Engineer: The target is an ArsR family transcriptional regulator from Halobacteria: MSTTEPDAELDGDSKTDDRGDGGDEWDRESGLSELPPSAKLVYKVLEYEAPLTQEGIAAESRLCSRTVRYALGKLEEQDLISSRACLEDARQSKYQLVDPETP

The starting design is a 79-residue minibinder: DNDDDDDLIKQLEKLVDQFVDILFKMADIEDDDDGDKKKKLRGELKKIADKIDDLFEKVADSLPPDDKKLVKIALEVVQ

Co-folded model of the target and the binder:
Amino acid sequence: MSTTEPDAELDGDSKTDDRGDGGDEWDRESGLSELPPSAKLVYKVLEYEAPLTQEGIAAESRLCSRTVRYALGKLEEQDLISSRACLEDARQSKYQLVDPETP
Amino acid sequence: DNDDDDDLIKQLEKLVDQFVDILFKMADIEDDDDGDKKKKLRGELKKIADKIDDLFEKVADSLPPDDKKLVKIALEVVQ
């Protein structure tokens, strides 16, 4: 049984993942409308300020860390953001939007 | 003299704090399916956003650009 936990560095490198071709019914505007308001707020903050760490998002949105983590989880479920390790501190990730204009 | 503006800006900041607190409460219950609670919080969020919008138009020129941006984003989120 293969697990993804020990090798989490590859756990969501979405640039190579199959998002599931069954996403035909899913589109960006439907996904955004399903988001809680905190996730929409974080999405828009990233639109203007990405890339940001979780702490950067909290500062820009004024949301507490718990709410930011919740919002990022919702955005990741919809494949609206991607993350990469921060070069300065590998425990942190920087987040950015998956822009449909970036092929 | 912007004494009135300063007081309005303080009121606006308090409303933004309330807005953020409601967002926190909504995130705390998002996976619960208590629809009445969600509707109530959305109603409160909308009312706070309306007050924010009113005050923002009165003091927008006195706000730093980053604060203007955050307020505009908050208002769009409620839409």

How does it sit?

Analyst: Every structure and binding effect here is predicted, not measured. Binder helices 1 and 3 make most of the interface. Binder Leu23, Met26, Leu45 and Val77 gather around target Pro37, while binder Val16, Val20 and Leu70 lie against target Arg62. Salt bridges reach target Lys44, Glu49, Arg66 and Lys74. Each candidate changes the template, meaning the best binder so far.

Engineer: Take D31L/D61G/V77I. Binder Asp31 pairs with target Lys74, binder Asp61 has no lasting contact, and binder Val77 touches target Pro37, Lys40 and Leu41.

Analyst: It is predicted to weaken binding greatly, leaving no reliable pose. Losing a salt bridge or loosening helix 2 with glycine could be responsible, but the changes cannot be separated.

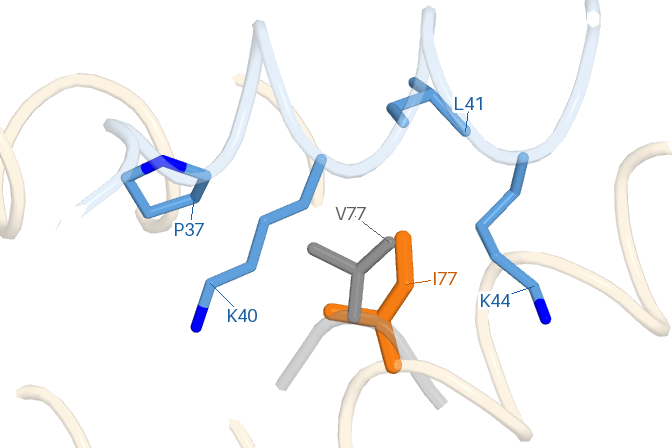
V77I beside target Pro37, Lys40 and Leu41, with the old side chain gray, the new one orange and target residues blue. Only one of the repeated predictions is pictured each time, with dashes for its possible hydrogen bonds; only those that persist from model to model count as bonds in the text.

Engineer: What about L23I/V77F? Binder Leu23, on helix 1, rests on target Pro37, Ser38 and Leu63, sharing that proline with binder Val77.

Analyst: This underperforms badly in silico, and its placement is uncertain. Isoleucine branches nearer the backbone and phenylalanine adds bulk, so either may disturb the fit around the proline.

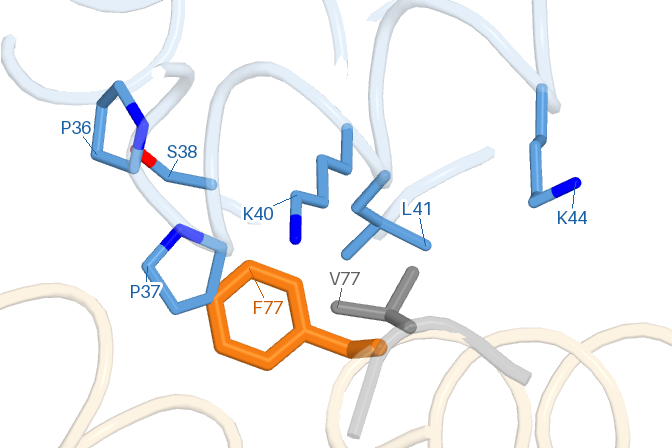
V77F overlaid on the template's pose, near target Pro37, Lys40 and Leu41.

Engineer: And E13S/L70Y/E76R? Binder Glu13 grazes target Arg62, binder Leu70 meets target Ser61 and Arg62, and binder Glu76 pairs with target Lys44.

Analyst: Binding is predicted to weaken sharply, with no dependable complex. Arginine probably turns attraction to the lysine into repulsion, and tyrosine may crowd the leucine's site.

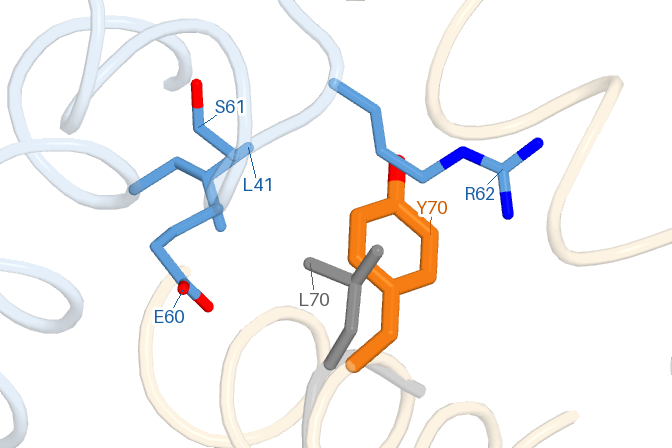
L70Y beside target Leu41, Ser61 and Arg62.

Engineer: In N2P/D33G/R42M, none of the old residues steadily touches the target. What happens?

Analyst: The candidate outperforms the start in silico and becomes the template. Binder Met42, on helix 2, now reaches target Pro37, plausibly adding nonpolar cover to its ring. The proline near the binder's terminus and the glycine in its loop make no lasting contact, but could also contribute.

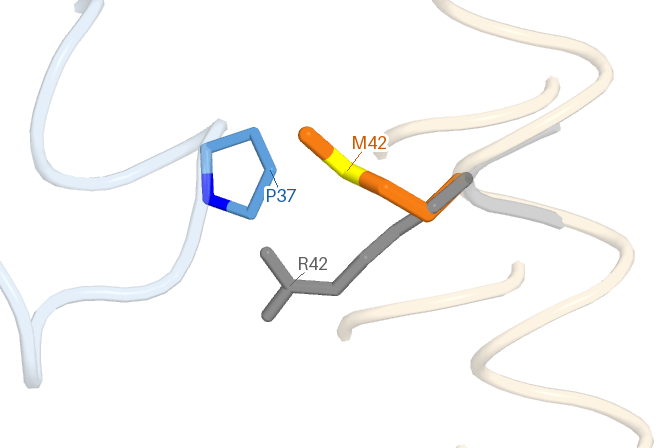
R42M beside target Pro37.

Engineer: Consider E13Q/L23Y/A74V. In this template, binder Glu13 pairs with target Arg62, binder Leu23 covers target Pro37, Ser38 and Leu63, and binder Ala74 brushes target Leu41.

Analyst: It underperforms severely in silico, without a trustworthy pose. Tyrosine may not fit the leucine's space, and neutral glutamine gives up a charge pair.

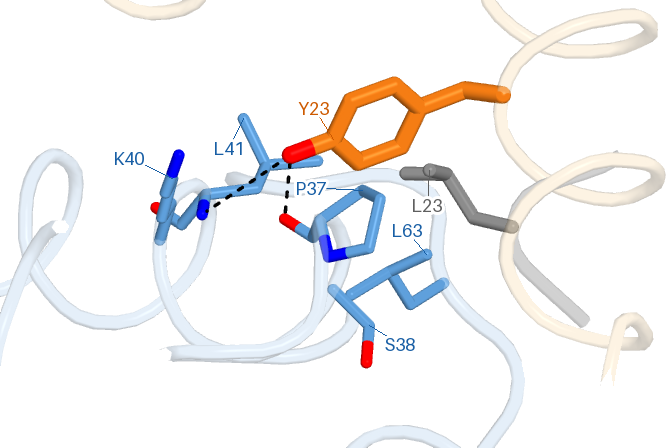
L23Y beside target Pro37, Ser38 and Leu63.

Engineer: How does D17Y/F24Y fare? On binder helix 1, Asp17 forms a salt bridge with target Arg62, and Phe24 leans on target Cys64.

Analyst: It is predicted to weaken binding substantially. Binder Tyr24 keeps the cysteine contact and adds packing and a hydrogen bond with target Arg66, while binder Asp31 regains a bridge to target Lys74 that the template lacks. Binder Tyr17, however, has no steady partner. The lost charge pair may outweigh those gains.

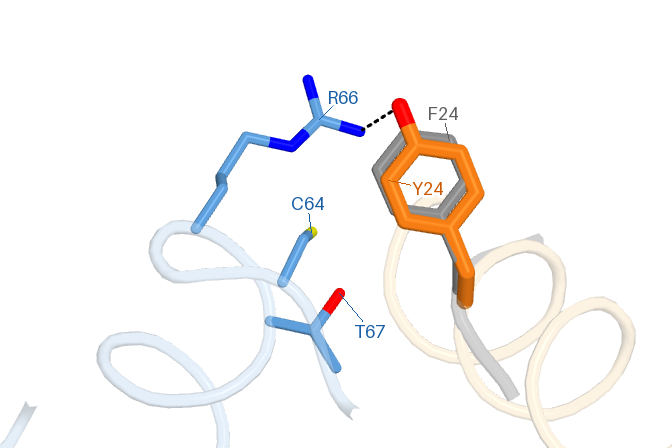
F24Y beside target Cys64, Arg66 and Thr67.

Engineer: And D17Y/L70N? Both old residues contact target Arg62, and the leucine also meets target Ser61.

Analyst: In silico it underperforms by a wide margin, and no convincing pose emerges. Besides losing the aspartate's charge, it puts a polar amide where nonpolar packing is probably needed.

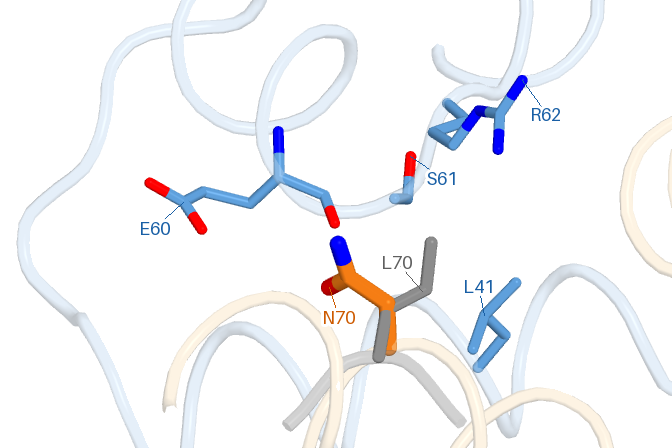
L70N overlaid on the template's pose, near target Leu41, Ser61 and Arg62.

Engineer: Take V16Q/I73D/V77W. Binder Val16 touches target Arg62, binder Ile73 covers target Leu41, Lys44 and Val45, and binder Val77 meets target Pro37, Lys40 and Leu41.

Analyst: These changes are predicted to weaken binding greatly, and the binder cannot be placed reliably. Three aliphatic contacts change together. Burying aspartate against leucine and valine is likely costly, and tryptophan may be too large.

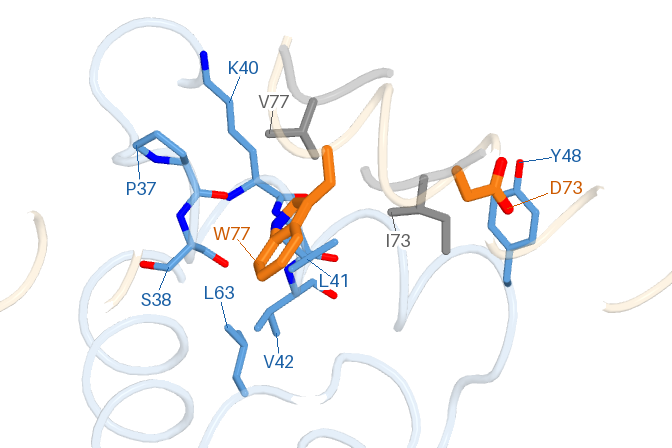
I73D/V77W overlaid on the template's pose, near target Pro37, Leu41 and Tyr48.

Engineer: What of D17E/L70M? Again, the aspartate pairs with target Arg62, and the leucine lies against target Ser61 and Arg62.

Analyst: Predicted binding is essentially unchanged, so the template stays. Binder Glu17 holds no steady contact, while binder Met70 settles against target Leu41 and Arg62. Flexible, nonpolar methionine seems a reasonable substitute for leucine. Unless it compensates for the missing salt bridge, that bridge alone hardly explains the D17Y/F24Y result.

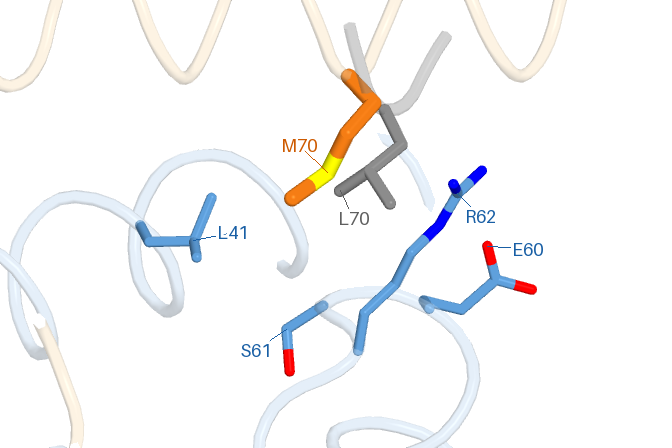
L70M beside target Leu41, Ser61 and Arg62.

Engineer: And L23F/I73L? Binder Leu23 contacts target Pro37, Ser38 and Leu63, and binder Ile73 contacts target Leu41, Lys44 and Val45.

Analyst: The pair underperforms heavily in silico, with no credible placement. Both replacements remain hydrophobic, which suggests that shape matters at one or both sites.

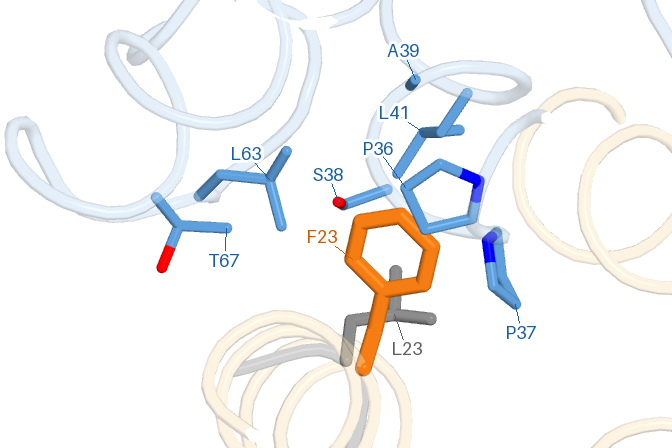
L23F overlaid on the template's pose, near target Pro37, Ser38 and Leu63.

Engineer: Consider K69R/I73Y/V77I, all on helix 3. Binder Lys69 touches target Tyr48 and pairs with target Glu49. Binder Ile73 covers target Leu41, Lys44 and Val45, and binder Val77 meets target Pro37, Lys40 and Leu41.

Analyst: This is predicted to strengthen binding, and all three changes enter the template. Binder Arg69 keeps the salt bridge. Binder Tyr73 lies along target Lys44, Val45 and Tyr48 and hydrogen-bonds to target Glu49, while binder Ile77 retains the valine's partners. Binder Asp31 also recovers target Lys74. Tyrosine plausibly suits a nonpolar patch with an acidic edge, though its share of the gain is not isolated.

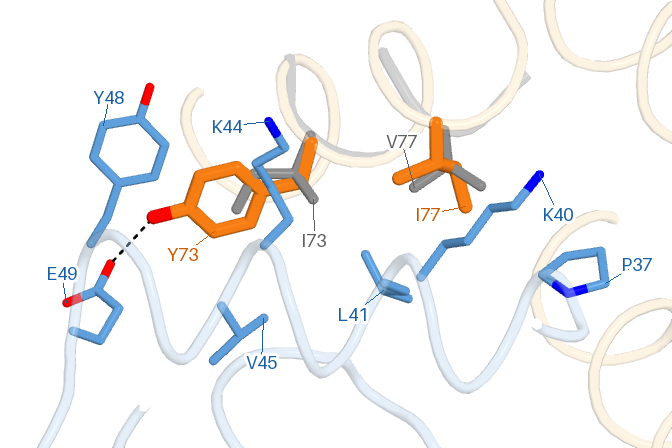
I73Y/V77I beside target Pro37, Leu41, Val45, Tyr48 and Glu49.

Engineer: How about R69Y/L70W/E76K? Binder Arg69 and Glu76 pair with target Glu49 and Lys44 respectively, and binder Leu70 now touches target Leu41, Ser61 and Arg62.

Analyst: It greatly underperforms the new template in silico, and its pose is unresolved. Removing two charge pairs, setting lysine against lysine and inserting a bulky ring could each hurt.

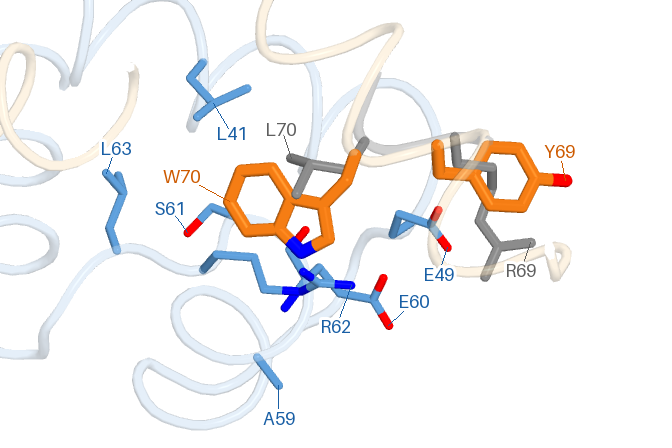
R69Y/L70W overlaid on the template's pose, near target Leu41, Glu49 and Arg62.

Engineer: And L23H/D31E/L70M? Binder Leu23 sits on target Pro37, Ser38 and Leu63, binder Asp31 bridges to target Lys74, and binder Leu70 meets target Leu41, Ser61 and Arg62.

Analyst: Binding is predicted to weaken markedly, with no reliable arrangement. Methionine was tolerated in an earlier candidate and glutamate preserves charge, so polar histidine in a largely nonpolar site is the likeliest cause.

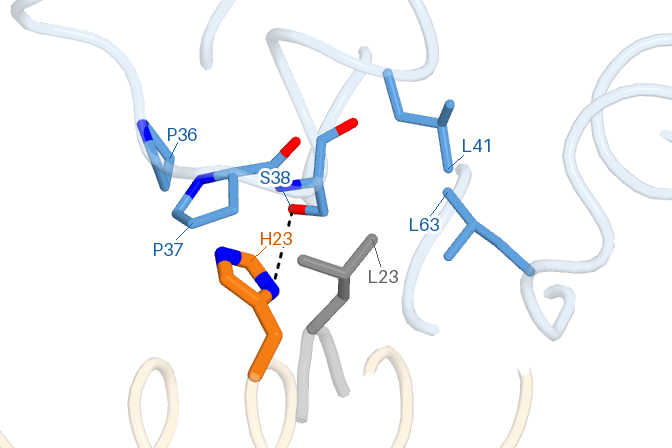
L23H beside target Pro37, Ser38 and Leu63.

Engineer: Take M26W/A27F/M42F. Binder Met26 rests on target Pro37, which binder Met42 now only skims, and binder Ala27 touches target Tyr70.

Analyst: In silico the candidate underperforms drastically and finds no dependable pose. Three new aromatic side chains may overfill the space around these target residues.

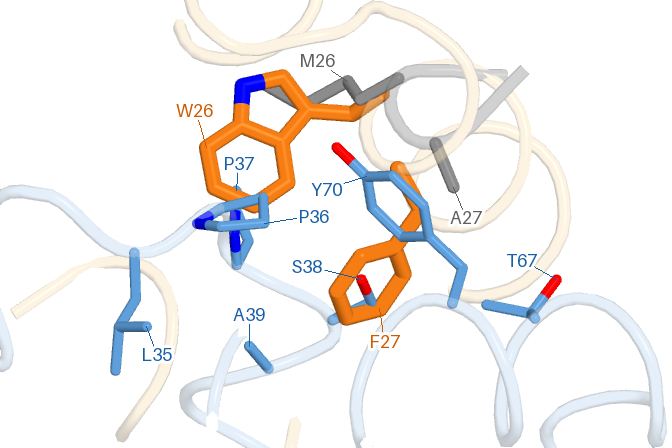
M26W/A27F overlaid on the template's pose, near target Pro36, Pro37 and Tyr70.

Engineer: What about V20I/L23Q/I77Y? Binder Val20 lies against target Arg62 and Leu63, while binder Leu23 and Ile77 flank target Pro37.

Analyst: It is predicted to weaken binding severely, leaving the placement in doubt. Polar glutamine and bulky tyrosine probably disrupt the aliphatic cluster around the proline.

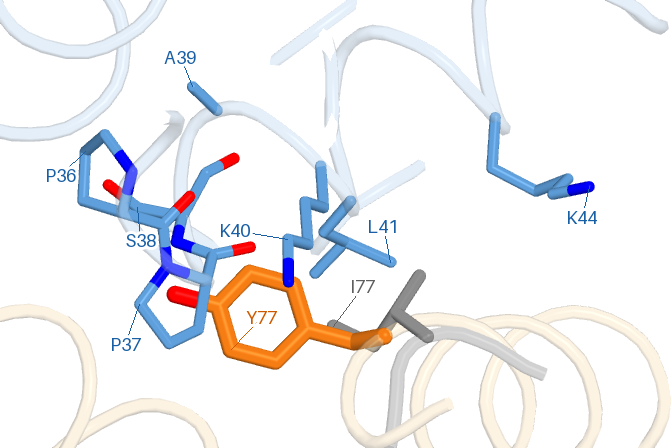
I77Y overlaid on the template's pose, near target Pro37, Lys40 and Leu41.

Engineer: And L45N/D67Y/L70E? Binder Leu45 touches target Pro37, binder Asp67 pairs with target Arg62, and binder Leu70 covers target Leu41, Ser61 and Arg62.

Analyst: This underperforms badly in silico, without a convincing complex. Two packing leucines become polar and a charge partner disappears, any of which could explain it.

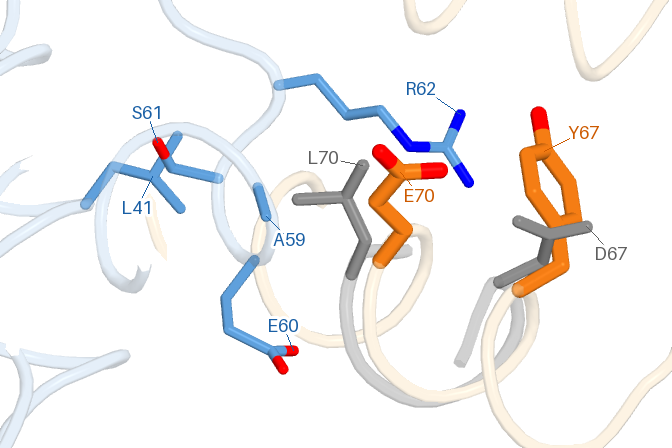
D67Y/L70E overlaid on the template's pose, near target Leu41, Glu60 and Arg62.

Engineer: Consider D28E/D66S. Binder Asp28 has no steady partner in this template, and binder Asp66 sits near target Glu60.

Analyst: The changes are predicted to strengthen binding and are carried forward. Binder Glu28, on helix 1, forms a salt bridge with target Arg66, while binder Ser66, on helix 3, makes no lasting contact. Glutamate's extra reach may secure the pairing, and serine may relieve repulsion between two acids. Either or both could matter.

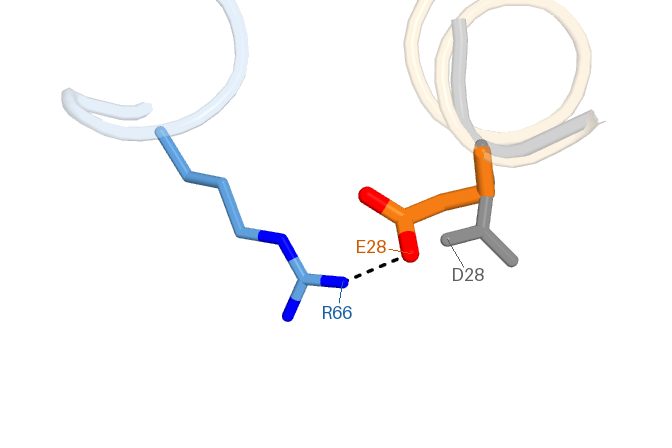
D28E beside target Arg66.

Engineer: How does E13D/V20L/A74S fare? Binder Glu13 pairs with target Arg62, binder Val20 meets target Arg62 and Leu63, and binder Ala74 grazes target Leu41.

Analyst: It roughly matches the template in silico and is not adopted. Binder Asp13 keeps the bridge, and binder Ser74 keeps the light touch. Binder Leu20 only brushes target Leu41, Ser61, Arg62 and Leu63, perhaps trading close packing for broader, looser contact.

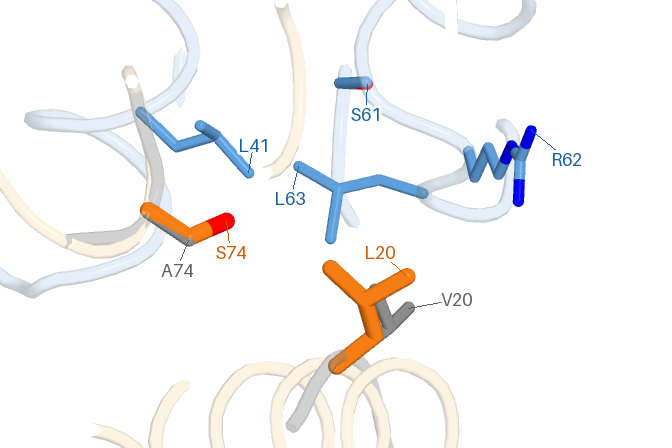
V20L/A74S beside target Leu41, Ser61, Arg62 and Leu63.

Engineer: Which design is best overall?

Analyst: The one carrying N2P/D28E/D33G/R42M/D66S/K69R/I73Y/V77I far outperforms the start in silico, with a confidently predicted interface. Its sequence is: DPDDDDDLIKQLEKLVDQFVDILFKMAEIEDDGDGDKKKKLMGELKKIADKIDDLFEKVADSLPPSDKRLVKYALEIVQ

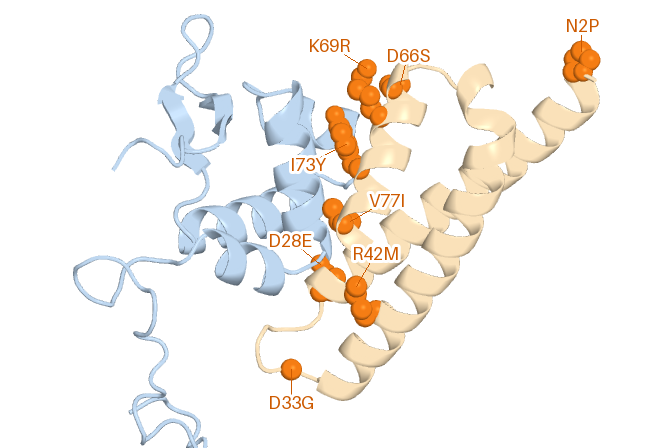
The final complex, with the target pale blue, the binder pale orange and side chains that differ from the start as orange spheres.

Engineer: What does this target want from a binder?

Analyst: The predictions favor a closely fitted nonpolar center. Binder Leu23, Met26, Leu45 and Ile77 surround target Pro37, and binder Val16, Val20 and Leu70 lie along target Arg62, with methionine apparently tolerated at binder position 70. Binder Phe24 and Ala27 cover target Cys64 and Tyr70. A ring is accommodated at binder position 73, where tyrosine combines packing with a hydrogen bond to target Glu49.

Around that center, they favor complementary charges: acids at binder positions 13 and 67 for target Arg62, 28 for target Arg66, 31 for target Lys74 and 76 for target Lys44. Near target Glu49 and Glu60, the favored design has binder Arg69 and a neutral residue at position 66.

They disfavor candidates that replace binder Leu23, put aromatic rings at binder positions 70 or 77, crowd positions 26 and 27, make the packing leucines polar, or reverse the charge at position 76. Because every candidate combines changes, these preferences for individual positions remain inferences.